The binder covered a largely nonpolar surface of a DUF4365 domain-containing protein from Pseudomonadota, where an alanine-rich helix, acidic at one end, lay beside a pair of strands. The target had the sequence: MDALLADSDTKEAYSIAYVCAVAASAGYAVATRHHDRDSIDLTIEAGESMRLKIDIQIKATVNLDGDGTTFRYALKQKNYDDLRIETQTPRILVVLHLPPEKEHWLTILDQELTLRNCAYWVCLTGLPVNDNQTSTTIDVPASNSFNTESLIELMRKSRSGRIS

The starting design was a 91-residue minibinder: SETERMERIVRALEREFERLVEQAEALGMDAKARVAVRNAREIIRLVKEAIKNTNMSLEAQRRRNLFLKFLIKQFLRILRRQIRRLRAAKQ

The two are predicted to dock like this:
């Protein structure tokens, strides 16, 4: 019983730590958001003026089903309804895909530290409202790896006002 | 050195962990709080061993250490969340 709750907290910890480490590696500041109703976990800000921002909702899952090109992810309806709305600060979803075996999540060896498997991002802005009550399945492109390089590109696009 | 800097950071985080454990004990830990304590303790132990490895470039060490620092912080945040829950229950 308590193991399931501990696994959920652990997945949360790894995913947030990964996003924070990526942001720090890119030279950006991170502000943690703890608003129950906003569906946003973090804001990443350009370090100098703090004028460029991206809001990020973070999810971690052991189940990310896909066809090699696109993953399908069941997003809670509240989060879909929040993230589809256009806002002044661009918003994205980041999903950390973990292997099913907890012992494979973080590997620390002499020469490397590995968090398996990969994180992906998607922007849901402008997607249609629907009548779903519990969840909406969204498409997450497998090409949208979330890492230092892609975050720098996302921030560059945020500067121009267009993420996609 | 980078290792000495990181060891100081981890020691400070470990002291904060110990303070949080004392607070949780004073409030009366339940099963969820005990799991949060166990997880944070295990992560700190693992990090203390990992940061001793200098068989990589300084840049790689710094990147590893950034992730490990944030990892400890997230487990401490989860523990603080449990403490807030325990306090609210005692109101």
């Amino acid at each position: 019983m308590d193991a399931l709750l501990a696994d959920s907290d652990t997945k949360e910890a790894y995913s947030i730590a990964y996003v924070c480490a990526v942001a720090a590696s890119a030279g950006y500041a991170v502000a943690t958001r703890h608003h129950d109703r906003d569906s946003i976990d973090l804001t990443i800000e350009a370090g100098e003026s703090m004028r460029l921002k991206i809001d990020i909702q973070i999810k971690a899952t052991v189940n990310l089903d896909g066809d090699g090109t696109t993953f399908r992810y069941a997003l809670k309806q509240k989060n879909y309804d929040d993230l589809r709305i256009e806002t002044q600060t661009p918003r994205i979803l980041v999903v950390l895909h973990l292997p099913p075996e907890k012992e494979h999540w973080l590997t620390i060896l002499d020469q490397e530290l590995t968090l398996r498997n990969c994180a992906y991002w998607v922007c849901l802005t402008g997607l249609p409202v629907n009548d779903n009550q519990t969840s909406t399945t969204i498409d997450v492109p497998a090409s949208n790896s979330f890492n230092t390089e892609s975050l720098i590109e996302l921030m560059r696009k945020s500067r121009s006002g267009r993420i996609s | 050195s980078e290792t000495e800097r990181m060891e100081r950071i981890v020691r400070a985080l470990e002291r904060e962990f110990e303070r949080l454990v004392e607070q949780a004990e004073a409030l009366g830990m339940d099963a969820k709080a005990r799991v949060a304590v166990r997880n944070a303790r295990e992560i700190i132990r693992l990090v203390k061993e990992a940061i001793k490895n200098t068989n990589m470039s300084l840049e790689a060490q710094r990147r590893r250490n950034l992730f490990l620092k944030f990892l400890i912080k997230q487990f401490l945040r989860i523990l603080r969340r449990q403490i807030r829950r325990l306090r609210a229950a005692k109101q």

All structures and binding outcomes described here were computed, and none was measured in an assay.

Initially, the binder's third helix laid L66, F67, F70, L71 and F75 along the target helix between T10 and A24, while its R77 and R81 reached the acidic end at target D9 and E12. The binder's second helix and the following loop met the target around I108, D110 and Q111. Each step introduced a mutation into the best design so far, termed the reference.

The first step was A50M, and predicted binding by this variant trailed that of the reference by a wide margin. Binder A50, in the second helix, had rested against target I108, whereas the methionine variant could not be placed reliably on the target. The longer side chain probably lacked room where helix and strand approached closely.

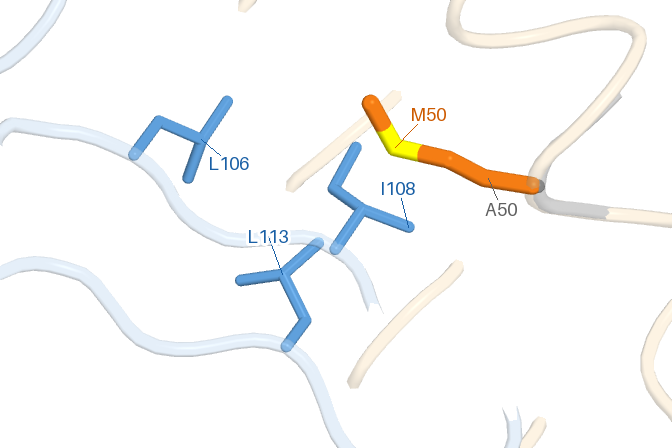
A50M near target L106, I108 and L113, with the variant laid onto the earlier design's pose, the old side chain in gray, the new one in orange and target residues in blue. Only one of the repeated predictions is pictured each time, with dashes for its possible hydrogen bonds; a bond that most other predictions lack is treated as absent in the text.

Next to the reference, the L66A variant was predicted to bind far worse. Binder L66 had covered target A24, and its truncation left no dependable model of the complex. Because a target alanine offers only a methyl group, the binder may need a longer nonpolar side chain to reach and bury it.

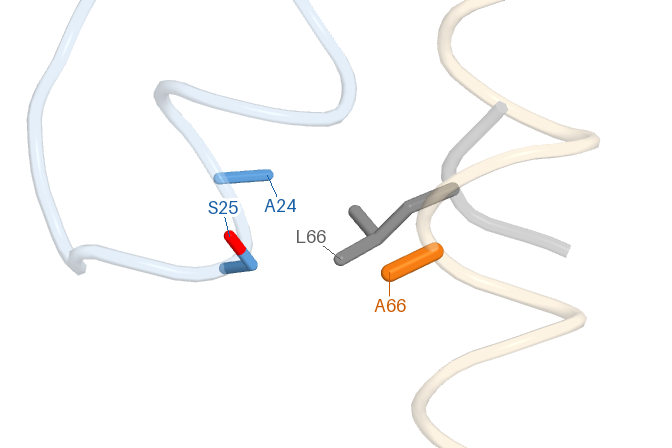
L66A with target A24 and S25.

The predicted effect of F67Y on binding was detrimental. Binder F67 had sat between target helix residues A17, Y18 and A21 and strand residues L106, L113 and L115. With tyrosine, the binding arrangement became uncertain, plausibly because this mostly hydrophobic pocket would bury the added hydroxyl without a hydrogen-bond partner. The starting design remained the reference.

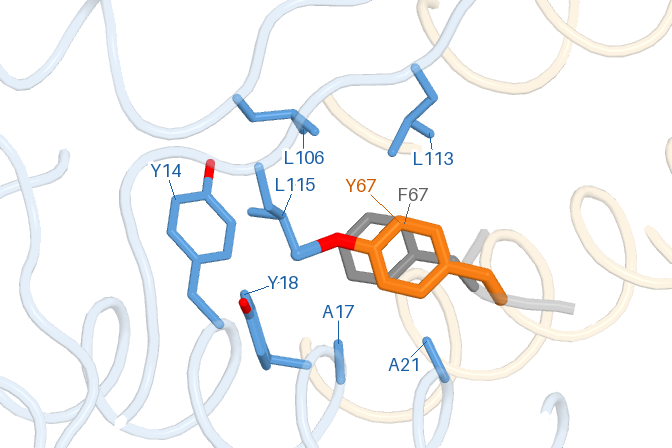
F67Y among target Y14, A17, Y18, A21, L106, L113 and L115.

After Q61I, computed binding was far better than that of the reference, and the mutation was carried forward. Neither glutamine nor isoleucine at this third-helix position made persistent contact with the target, and elsewhere binder L46 lost its contact with target I108. The contacts therefore did not explain the gain, although an effect on the binder's own fold was possible.

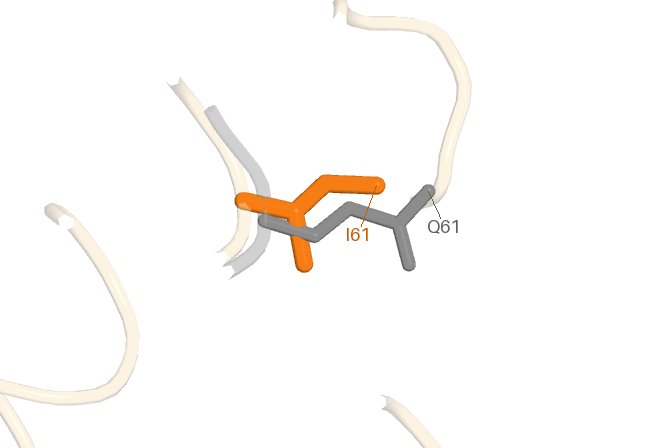
Q61I, with no target residue close enough to be drawn.

For V35S, predicted affinity showed a large improvement over the reference. Binder V35, in the second helix, had lain against target A6; the serine only grazed target D2, while binder L46 regained target I108. A small polar residue may have suited this acidic edge or let the helix settle differently. The reference now carried Q61I+V35S.

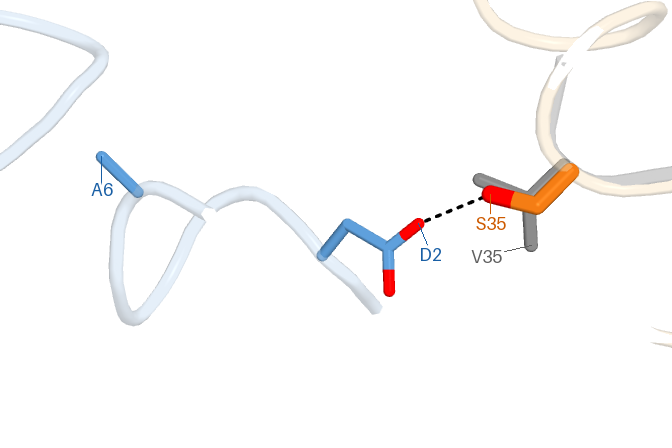
V35S with target D2 and A6.

The R77Y variant was modelled to be about as good a binder as the reference and was not retained. Binder R77 had formed a salt bridge with target E12, which the tyrosine merely brushed. That bridge thus appeared dispensable, at least when a large neutral side chain took the arginine's place.

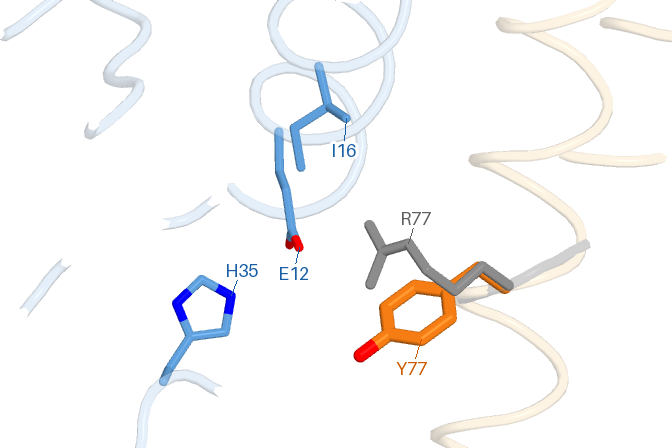
R77Y with target E12, I16 and H35.

Expected binding by the L71F variant fell far behind that of the reference. Binder L71 had fitted against target Y14 and A17 in the middle of the interface, and phenylalanine yielded no well-defined complex. Since both side chains are hydrophobic, the likelier difficulty was the size and rigidity of the ring.

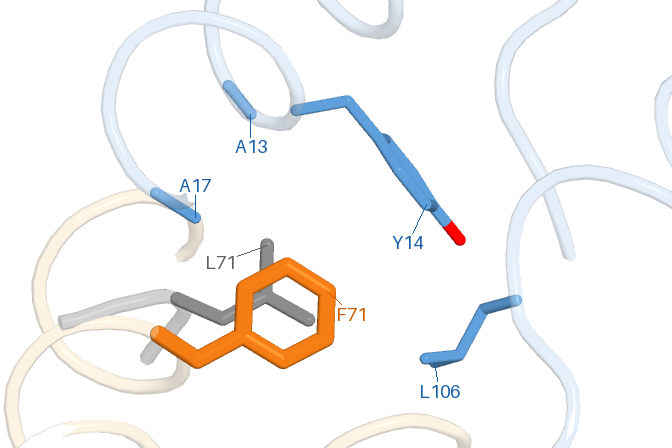
L71F with target A13, Y14, A17 and L106.

Compared with the reference, the R77E variant bound far worse in the predictions. The salt bridge to target E12 disappeared, and the glutamate found no lasting partner. Binder F67, I78 and R81 also lost their contacts with target A21, A13 and D9, respectively, although binder N39 gained one with target L5. Given that tyrosine had been tolerated, repulsion from the acidic patch was a better explanation than loss of the bridge alone.

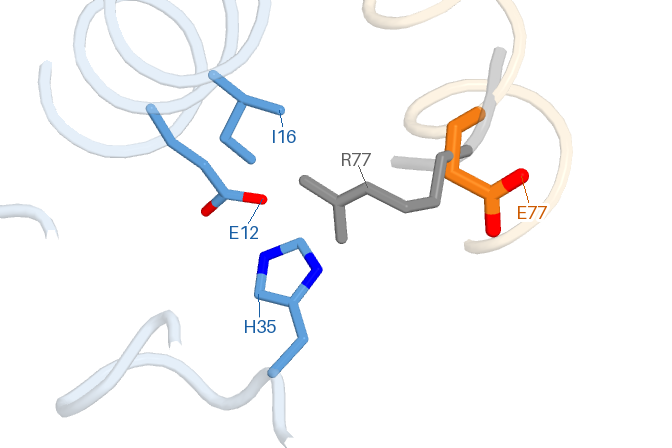
R77E with target E12, I16 and H35.

The computed effect of F75M on binding was strongly unfavorable. The ring of binder F75 had spanned target T10, A13 and Y14, whereas methionine only skimmed T10 and A13. A new contact between binder L71 and target A13 did not compensate. A slender, flexible chain apparently could not replace the broad aromatic face.

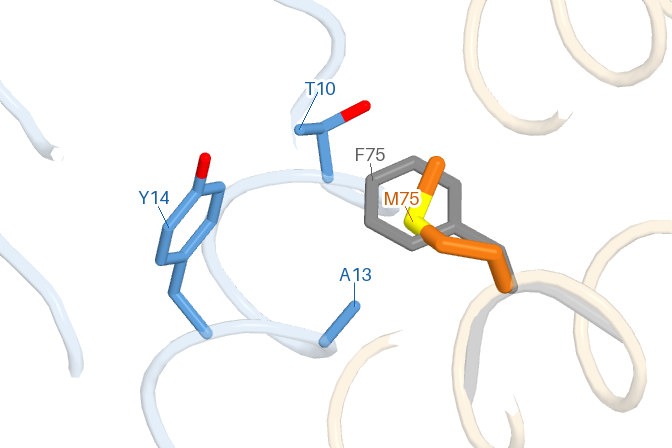
F75M with target T10, A13 and Y14.

After N55Y, predicted binding was on par with that of the reference, which was kept. In this binder loop, asparagine and tyrosine alike made only glancing contact with target D110 and Q111, while elsewhere binder L71 picked up target A13. The position seemed too peripheral for a larger side chain to bury much surface.

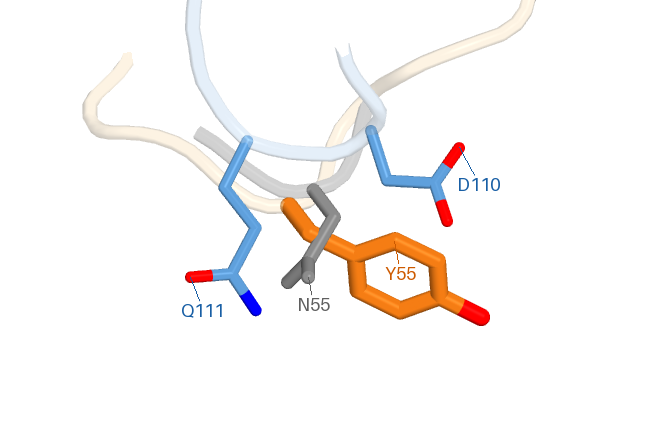
N55Y with target D110 and Q111.

For F75R, modelled affinity showed a steep decline from the reference. The phenylalanine had covered target T10, A13 and Y14, but the arginine variant had no trustworthy placement. Burying a charge there was probably costly, and arginine, like methionine, lacked the aromatic ring.

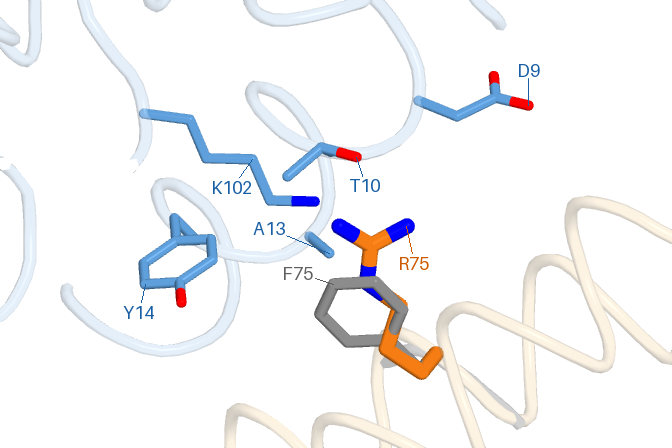
F75R laid onto the earlier design's pose, with target D9, T10, A13, Y14 and K102.

The L66N variant was predicted to be a much poorer binder than the reference. Leucine had shielded target A24, and with asparagine the binder's position on the target was unresolved. Asparagine approaches leucine in shape but is polar, which suggested that the site required hydrophobicity as well as reach.

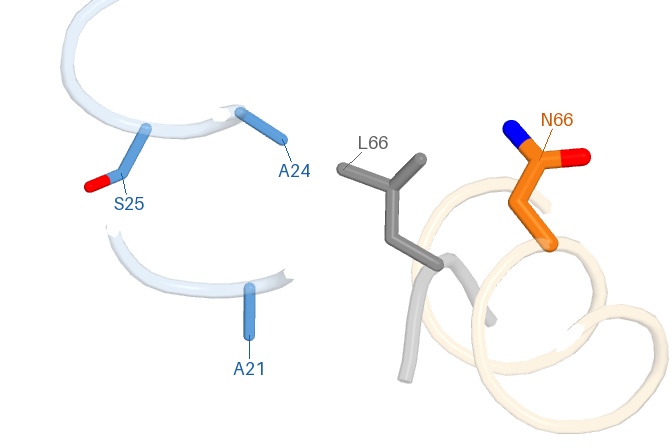
L66N with target A21, A24 and S25.

When L66A was tried again, now on the Q61I+V35S background, computed binding lagged far behind that of the reference. Removing the leucine that met target A24 once more left the complex ill-defined. The gains made elsewhere had apparently not relieved the dependence on this side chain.

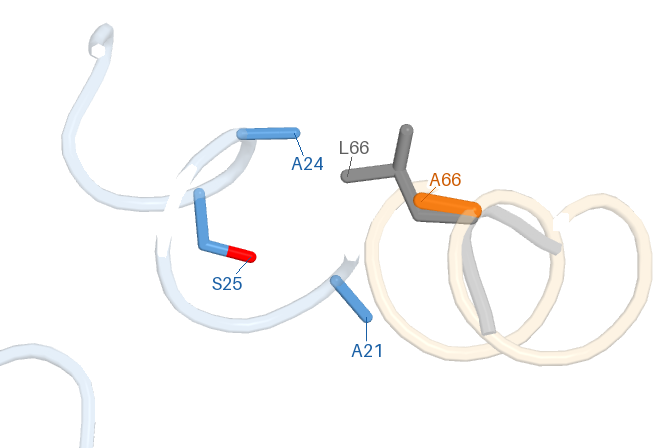
L66A laid onto the earlier design's pose, with target A21, A24 and S25.

Relative to the reference, the R64M variant was expected to bind far more weakly. Binder R64, in the third helix, had leaned on target L113, and the variant could not be positioned with any certainty. Methionine should also suit a leucine neighbor, so this contact did not explain the result; the arginine's charge or hydrogen bonding may have mattered in another way.

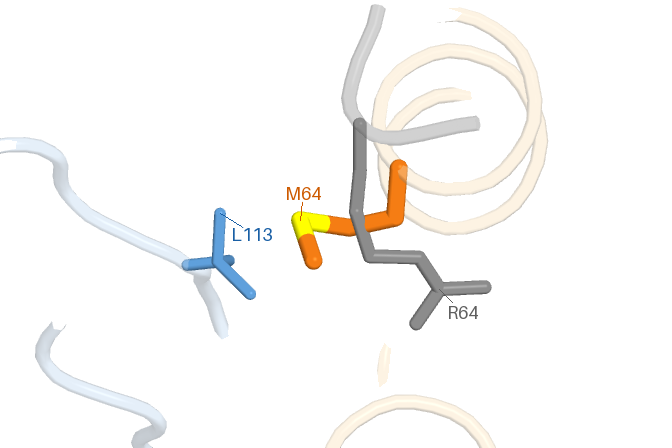
R64M with target L113.

The effect of R81Q on predicted binding was severely detrimental. Binder R81 had formed salt bridges with target D9 and E12, whereas glutamine held no stable contact. Binder R77 also lost its bridge to target E12, and binder L46 and I78 parted from target I108 and A13, respectively. The long cationic side chain thus seemed to anchor this end of the helix.

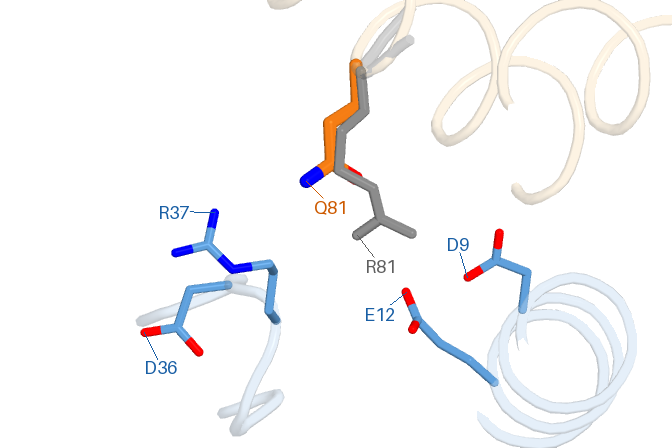
R81Q with target D9, E12, D36 and R37.

The best design overall was Q61I+V35S, which had a confidently modelled interface and was predicted to bind far better than the starting design. Its sequence was: SETERMERIVRALEREFERLVEQAEALGMDAKARSAVRNAREIIRLVKEAIKNTNMSLEAIRRRNLFLKFLIKQFLRILRRQIRRLRAAKQ

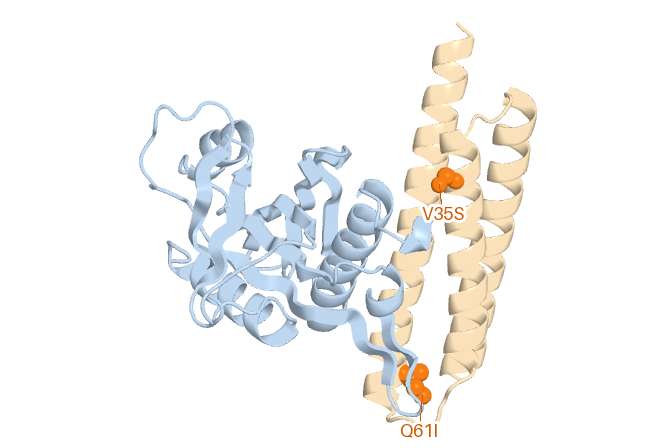
The whole final complex, with the target in pale blue, the binder in pale orange and the side chains changed by Q61I+V35S as orange spheres.

Taken together, the predictions favored a binder helix with a closely fitted hydrophobic face: leucine at 66 over target A24, phenylalanine at 67 between the target's helix and strands, leucine at 71 against target Y14 and A17, and phenylalanine at 75 across target T10, A13 and Y14. Binder L68, F70, Q74 and I78 completed this face but were not varied. The predictions also favored arginine at binder position 81 opposite the acidic patch, arginine at 64, and a small residue at 50 beside target I108. Binder positions 55 and 77 accepted tyrosine without benefit, and the gains came from outside the central interface, with serine at 35 and isoleucine at 61. The changes to avoid in the binder were added bulk at 50 or 71, a hydroxyl at 67, a short or polar residue at 66, loss of the ring at 75, neutral replacements at 64 or 81, and a negative charge at 77.